The target was a Tai4 family immunity protein of the type VI secretion system (T6SS) amidase, from Pluralibacter gergoviae. Proteins of this kind protect bacteria from a cell-wall-cutting amidase toxin. The binder was a nanobody, and both chains are numbered sequentially from the first residue shown.

Target sequence: MGAKIIHRYYIFMLMIVSLSAAAKVLPETSSFTQQQIFTHWVENRCIGKITADKALVSDANASAAAWLEVSSLPVEVFEKADAAIDKGLKEPLTGSTHYSYNVLKCTLIAQSRDIQHLYSQ

Starting nanobody sequence: EVQLVESGGGLVQPGGSLRLSCAASGYISSIRVVGWYRQAPGKGREFVAAIRSSGITDYADSVKGRFTISRDNSKNTVYLQMNSLRAEDTAVYYCAAWSRYDALPSYWGQGTQVTVSS

Computed backbone of the complex, before any changes:
């Protein structure tokens, strides 16, 4: 009957190891689709253009670089996207002007036809 | 700080070949992409080719099949082999690099002239 007790210990040990692997983690940037990766690059790059806060500029650019790291798109696409962001930031938003809404504008630019066409070309 | 120095430019006949070199020095451990850009008189700077630290290479459509980018990590040097050169390849060629923290190139060389002329 000694083998019965040893078997129970192995079951508990296996359960403990499995539990330690279940830590809460943010998703990996590499787990996103290539289209999502490009869209997030555009969003982060755009945020770095609309703020005077130097720390946020640096963080937004470093965040865009992290998306680039897992992108398979040609580097030239990101060059063209940067120009398209600048163009989009010059376009006025329709509707209320109670706020500048530059953060919203960055989201809209990233989903725009001009930007998404660069992904699919 | 990173310094980039281009070399290998010159005058060549159409159909000829040149090899450009970009030697990197300074704090190069953070560099993730090295690329080549070119600027013809009266035009904007345009992308030519890039190589990532992973080895992934990218080319502008206008140079695919004619140009090859490569890297020698032991020399911290990136090369651009340019074959089947055409008059429209005439430009100043710039080496550019960006770190793991840069969304776009932040380091630039001084440029090297390539002239394709009969």
């Amino acid at each position: 009957m000694g083998a019965k007790i040893i078997h129970r210990y192995y079951i508990f040990m296996l359960m403990i190891v499995s539990l330690s692997a279940a830590a809460k983690v943010l998703p990996e940037t590499s787990s996103f689709t290539q289209q999502q990766i490009f869209t997030h690059w555009v969003e982060n790059r755009c945020i770095g253009k609309i703020t005077a806060d130097k720390a946020l500029v640096s963080d937004a650019n470093a965040s865009a670089a992290a998306w680039l790291e897992v992108s398979s798109l040609p580097v030239e696409v990101f060059e063209k996207a940067d120009a398209a962001i600048d163009k989009g930031l010059k376009e006025p938003l329709t509707g209320s002007t109670h706020y500048s809404y530059n953060v919203l504008k960055c989201t809209l630019i990233a989903q725009s036809r001009d930007i998404q066409h660069l992904y699919s070309q | 700080e990173v310094q980039l120095v281009e070399s290998g430019g010159g005058l060549v006949q159409p159909g000829g070949s040149l090899r450009l070199s970009c030697a990197a020095s300074g704090y190069i451990s953070s560099i993730r992409v090295v690329g080549w850009y070119r600027q013809a008189p009266g035009k904007g700077r345009e992308f030519v080719a890039a190589i990532r630290s992973s080895g992934i290479t990218d080319y502008a459509d206008s140079v695919k099949g004619r140009f090859t980018i490569s890297r020698d990590n032991s020399k911290n040097t990136v090369y651009l082999q340019m074959n089947s050169l055409r008059a429209e390849d005439t430009a100043v060629y710039y080496c550019a690099a960006w770190s793991r923290y840069d969304a776009l190139p932040s380091y630039w060389g001084q440029g090297t002239q390539v002239t394709v002329s009969s």

The site posed a mixed chemical problem. Its helices presented an aromatic residue (W41), small and apolar residues (A62, A64, A65, L68, V75, F78) and a strongly acidic group (E69, E76, E79, D82), with R45 as the one basic residue. A loop carrying S71, L73 and P74 added exposed backbone that could be hydrogen-bonded. A binder therefore had to cover greasy patches without leaving the charged and polar groups around them unanswered.

In the starting model, the third binding loop (CDR3) met the W41 side of the site through A103 and L104, while Y101 lay on A62 and W98 on V75. In CDR2, R52 hydrogen-bonded to the backbone of L68, S71 and L73, D58 sat by P74, and A50 touched V75. Two framework residues also took part: Y37 hydrogen-bonded to E79, and F47 covered V75 and E76. All structures and outcomes described here were computed, not measured; they are plausible, but they remain predictions.

D58W was checked in silico first, and it looked like a large downgrade for the binder. D58, in CDR2, had rested against the target's P74 and hydrogen-bonded to the backbone of V75. The modelled W58 spread over L73, P74 and V75 but lost that hydrogen bond, and nearby A50 lost its contact with V75. The likeliest reason is that a bulky, mostly apolar ring was a poor substitute for a small, charged side chain here, even though it touched more of the target. The working design kept D58.

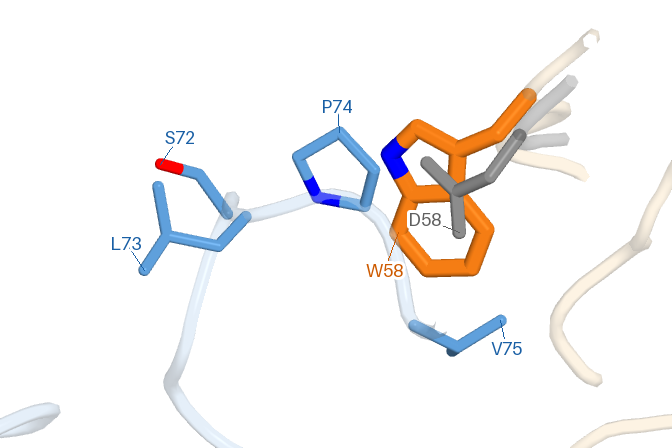
Close-up of D58W, with the old side chain in gray, the new one in orange and target residues S72, L73, P74 and V75 in blue. The close-ups each come from a single predicted structure, whose polar contacts are dashed; the text follows the consensus of the predictions, so the two can differ.

The predicted outcome of A103M for engagement of the target was a large loss. A103, in CDR3, had placed its single methyl group against W41. With methionine there, the modelling gave no placement of the binder that could be trusted, so no new contacts can be described. One possible reading is that the longer side chain was too large for a position that had held only a methyl group. A103 was retained.

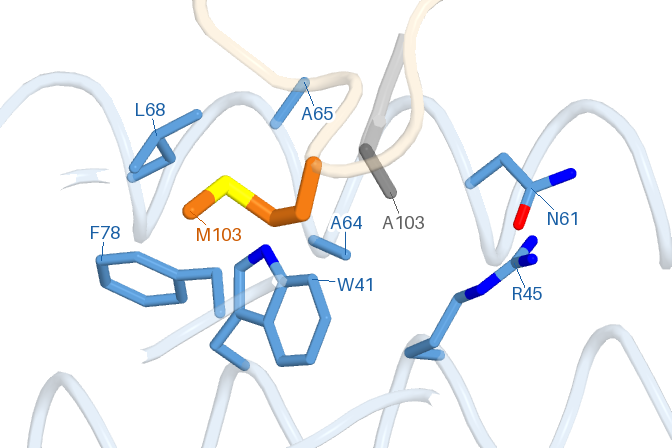
Close-up of A103M, with the variant laid onto the earlier design's pose near W41, R45, N61, A64, A65, L68 and F78 of the target.

The complex between the target and the S99T variant was predicted to bind more tightly than the working design. S99 lies in CDR3, and neither the serine nor the threonine that replaced it held a steady contact with the target. The only recorded shift was elsewhere, where A50 drew back until it merely grazed V75. Threonine keeps the hydroxyl and adds a methyl group, but the contacts do not explain the gain. T99 was carried forward.

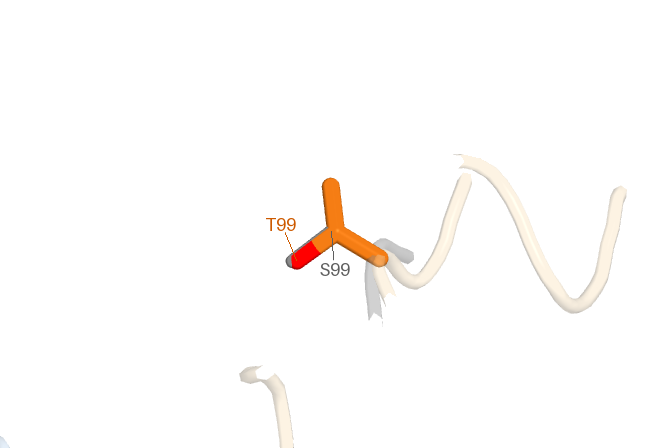
Close-up of S99T in CDR3, where no target residue is close enough to be drawn.

With A50Y in place, binding to the target was predicted to be much weaker than for the working design. The small A50 of CDR2 had only skimmed V75. Y50 made a fuller contact with the same valine, but the framework residue F47 then lost its own contact with V75. The large ring probably crowded a spot that suited a small side chain, exchanging one apolar contact for another rather than adding to the total. The mutation was dropped and A50 stayed.

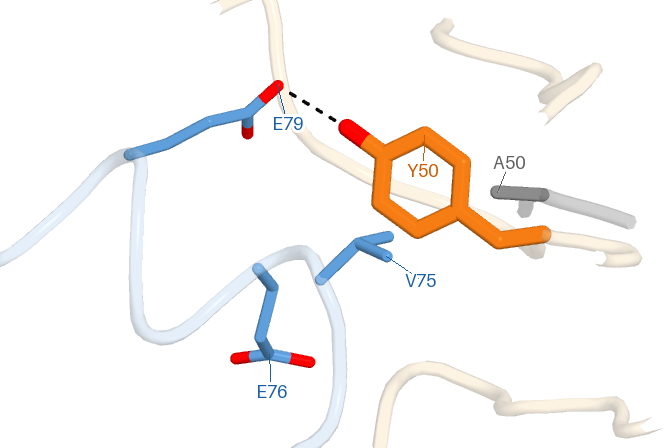
Close-up of A50Y, with target residues V75, E76 and E79.

Owing to S106G, the complex was expected to strengthen. Position 106 is near the end of CDR3, and it had no steady contact with the target either as serine or as glycine. No other contact was recorded as changing. The mutation removed a small polar side chain, but nothing seen at the interface accounts for the predicted benefit. G106 joined T99 in the working design.

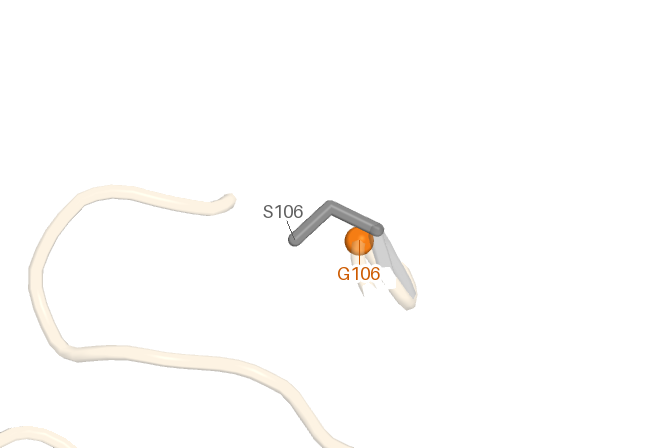
Close-up of S106G in CDR3, where no target residue is close enough to be drawn.

L104Y was assessed next, and in the prediction the binder fell far short of the working design. L104, in CDR3, had lain across W41, E79 and D82. The modelled Y104 turned to R45 and N61 instead, giving up all three. A50 and D58 gained contact with V75, and A103 with A64, yet these additions did not rescue the design. Tyrosine is larger than leucine and carries a polar hydroxyl, which probably made it a poor replacement for the apolar cover over W41. L104 was restored.

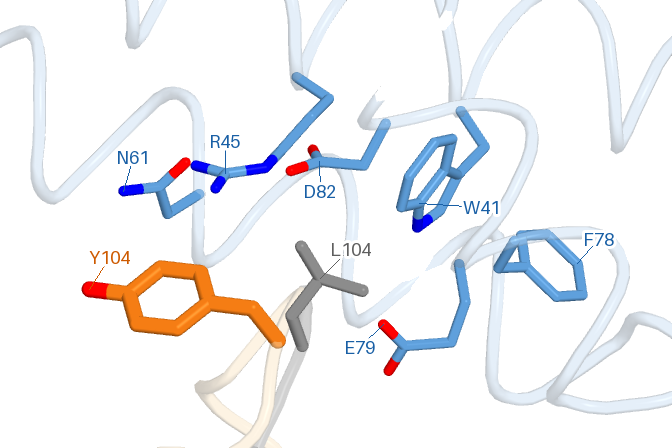
Close-up of L104Y, with target residues W41, R45, N61, F78, E79 and D82.

Checked in silico, R52L looked like a large downgrade for the binder. In CDR2, the side chain of R52 had hydrogen-bonded to the backbone of L68, S71 and L73, tying the nanobody to the end of a helix and the loop beyond it. With leucine there, the modelling again gave no reliable placement of the binder. Leucine's side chain cannot form hydrogen bonds, so the loss of this anchoring is the likely cause. R52 remained in the working design.

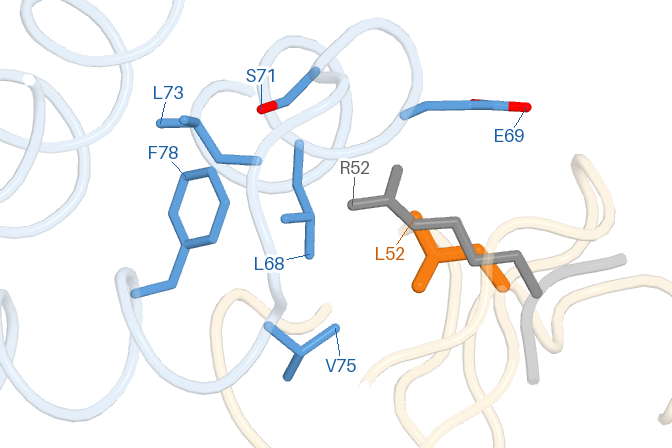
Close-up of R52L, with target residues L68, E69, S71, L73, V75 and F78.

The predicted outcome of the double mutation D102E and A103G for engagement of the target was a large loss. Both residues lie in CDR3. D102 had lightly brushed N61, A65 and L68; E102 still brushed N61 and A65 but no longer reached L68. At the neighbouring position, A103 had covered W41 with its methyl group. G103 had no side chain to do so, although its backbone hydrogen-bonded to W41 and to the backbone of N61. A50 gained contact with V75, while Y101 lost A62. The loss of the methyl group may have mattered, but the pair alone could not show how the harm was divided. Neither mutation was kept.

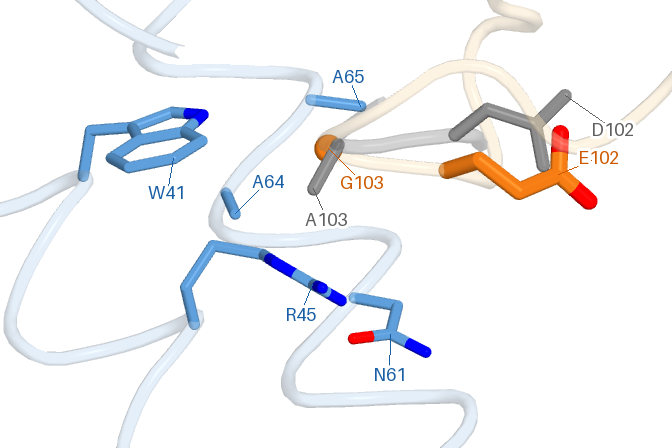
Close-up of D102E and A103G, with target residues W41, R45, N61, A64 and A65.

The complex between the target and the variant carrying D102E alone was predicted to bind less tightly than the working design. E102 again made only glancing contact with N61 and A65, without L68, and Y101 again lost its place on A62. Aspartate and glutamate carry the same charge, so the extra length of glutamate is the more likely source of the trouble. The predicted loss was smaller than for the pair, which suggests that A103G had added to the damage. D102 was kept.

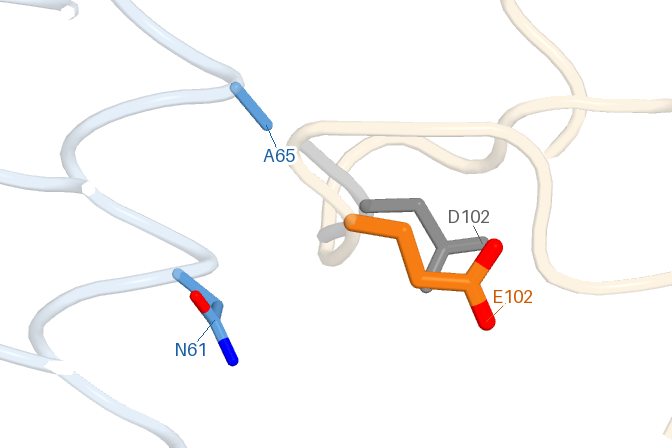
Close-up of D102E, with target residues N61 and A65.

With R32Y and A103Y in place together, binding to the target was predicted to be much weaker than for the working design. R32, in CDR1, had formed a salt bridge with E69; Y32 lay on A65 and L68 instead. In CDR3, A103 had covered W41, whereas Y103 moved to R45. Several contacts appeared elsewhere: R52 with L68, W98 with E79, and a hydrogen bond from S53 to E69. They did not offset the changes. A neutral tyrosine cannot replace the arginine's salt bridge, which may explain part of the loss, but the two mutations were not separated here. Both were rejected.

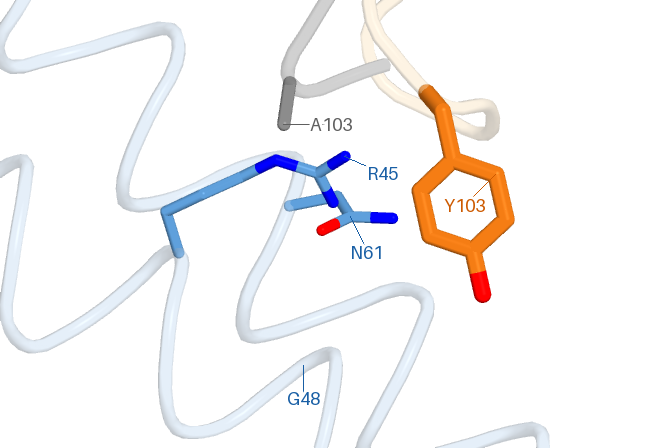
Close-up of A103Y from the R32Y and A103Y design, with the old binder laid onto the new pose near target residues R45, G48 and N61.

Owing to V33I and L104M together, the complex was expected to strengthen. In CDR1, V33 had only skimmed V75, while the slightly longer I33 rested on both L68 and V75. In CDR3, M104 kept the contacts of L104 with W41, E79 and D82 and added one with R45. A50 also settled back against V75. Both new side chains were apolar and extended existing contacts, which is the probable reason for the gain, although the share due to each is unknown. I33 and M104 were carried forward together.

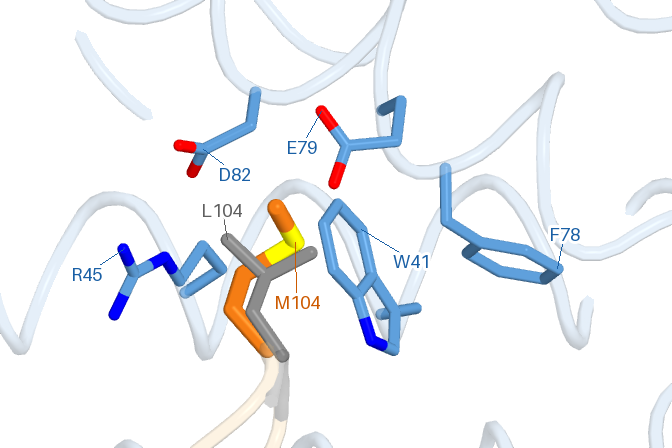
Close-up of L104M from the V33I and L104M design, with target residues W41, R45, F78, E79 and D82.

R32Y was then assessed alone, and the binder was predicted to underperform the working design. R32 had held its salt bridge with E69 across the CDR1 contact. Y32 still lay against E69 but, being neutral, could not pair with its negative charge, and this probably accounts for the loss. The predicted drop was less severe than when A103Y had been present, although the background now also contained I33 and M104. R32 was retained.

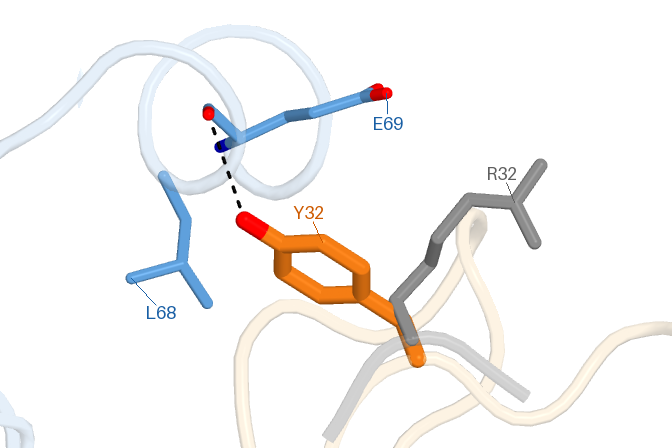
Close-up of R32Y, with target residues L68 and E69.

Checked in silico, D58E looked like a wash. D58 now rested on P74 without the hydrogen bond seen in the starting model. E58 touched P74 and V75 and hydrogen-bonded to the backbone of V75, but A50 lost its contact with that valine. The gain and the loss may have roughly cancelled. With no predicted advantage, D58 stayed.

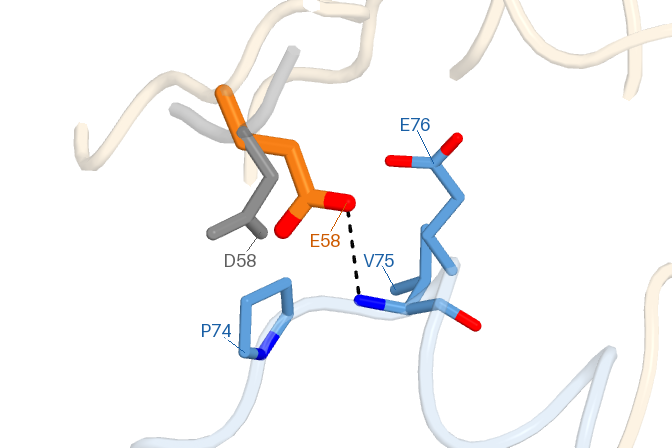
Close-up of D58E, with target residues P74, V75 and E76.

The predicted outcome of D58N for engagement of the target was no real change. N58 kept the contact with P74 and added one with V75. Asparagine is close to aspartate in size and remains polar but has no charge, so a negative charge was probably not essential at this position. The working design again kept D58.

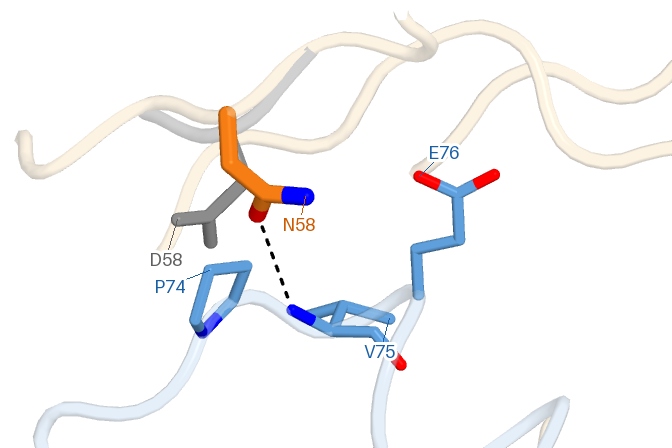
Close-up of D58N, with target residues P74, V75 and E76.

The complex between the target and the variant carrying D58S and W98F was predicted to bind less tightly than the working design. S58, in CDR2, still rested on P74. In CDR3, W98 had covered V75, while the smaller F98 moved to L68, and A103 gained contact with A64. The lost tryptophan contact is a plausible cause, but the contribution of D58S was not isolated. Both mutations were set aside.

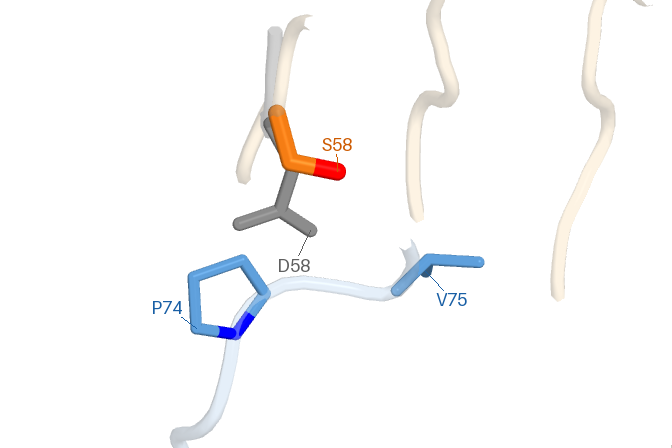
Close-up of D58S from the D58S and W98F design, with target residues P74 and V75.

With Y101V in place, binding to the target was predicted to be about the same as for the working design. Y101, in CDR3, had rested on A62, and V101 did so too, while A103 gained contacts with N61 and A64. The small apolar surface of A62 could apparently be met by either side chain, so the aromatic ring seemed dispensable. Y101 was left in place.

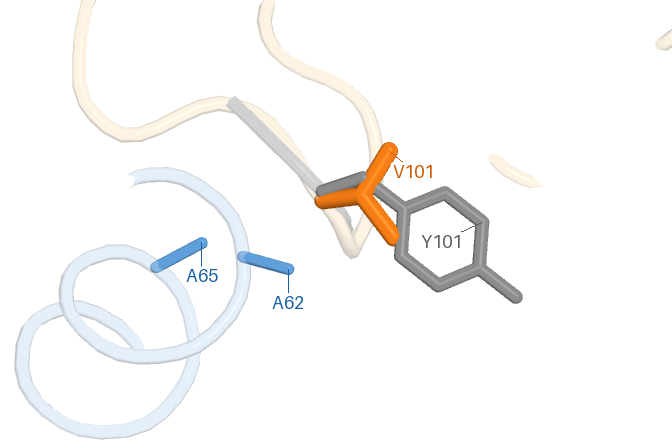
Close-up of Y101V, with target residues A62 and A65.

The best design overall was therefore the one that combined V33I, S99T, L104M and S106G. It was predicted to bind far better than the starting nanobody.

Final nanobody sequence: EVQLVESGGGLVQPGGSLRLSCAASGYISSIRIVGWYRQAPGKGREFVAAIRSSGITDYADSVKGRFTISRDNSKNTVYLQMNSLRAEDTAVYYCAAWTRYDAMPGYWGQGTQVTVSS

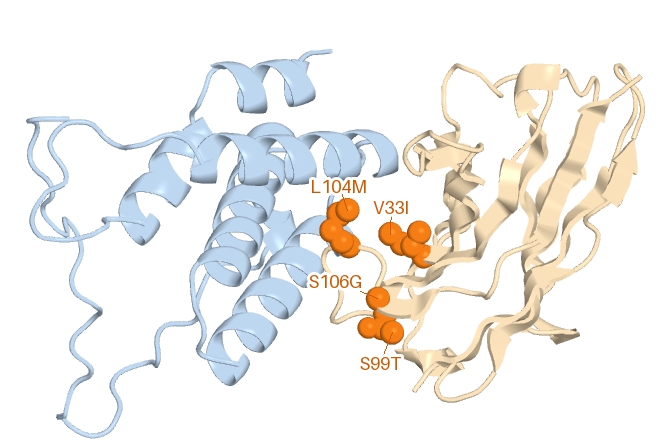
The whole final complex, with the target in pale blue, the binder in pale orange and the side chains that differ from the start shown as orange spheres.

For this target, the predictions favored a binder that combined close apolar cover with a few well-placed polar anchors. At position 104, a flexible, apolar side chain suited the surface around W41; methionine was favored as part of a pair, and tyrosine was strongly disfavored. Beside it, position 103 seemed to need alanine. Methionine fared badly there, and glycine and tyrosine did so within pairs whose other mutation was also harmful alone, so the evidence against those two is less direct.

Two arginines appeared to do work that neutral replacements could not. R52 was best kept for its hydrogen bonds to the backbone of L68, S71 and L73, and R32 for its salt bridge with E69. At position 33, isoleucine was favored for its reach to L68 and V75, though only in company with M104. Position 50 favored a small residue over tyrosine. Position 58 accepted aspartate, glutamate or asparagine, but not bulky tryptophan; serine remained unresolved. Aspartate was preferred to glutamate at position 102, while tyrosine and valine served equally at 101. W98 was worth keeping, with the caution that its replacement was tested only alongside D58S. The framework contacts of Y37 with E79 and of F47 with V75 and E76 were never varied, so their importance is untested.

T99 and G106 were also favored, although neither touched the target steadily and their benefit remains unexplained. Overall, the predictions advised against forcing large side chains into the small positions at 50 and 103, and against giving up the charge at 32 or the hydrogen bonding at 52 for additional contact surface.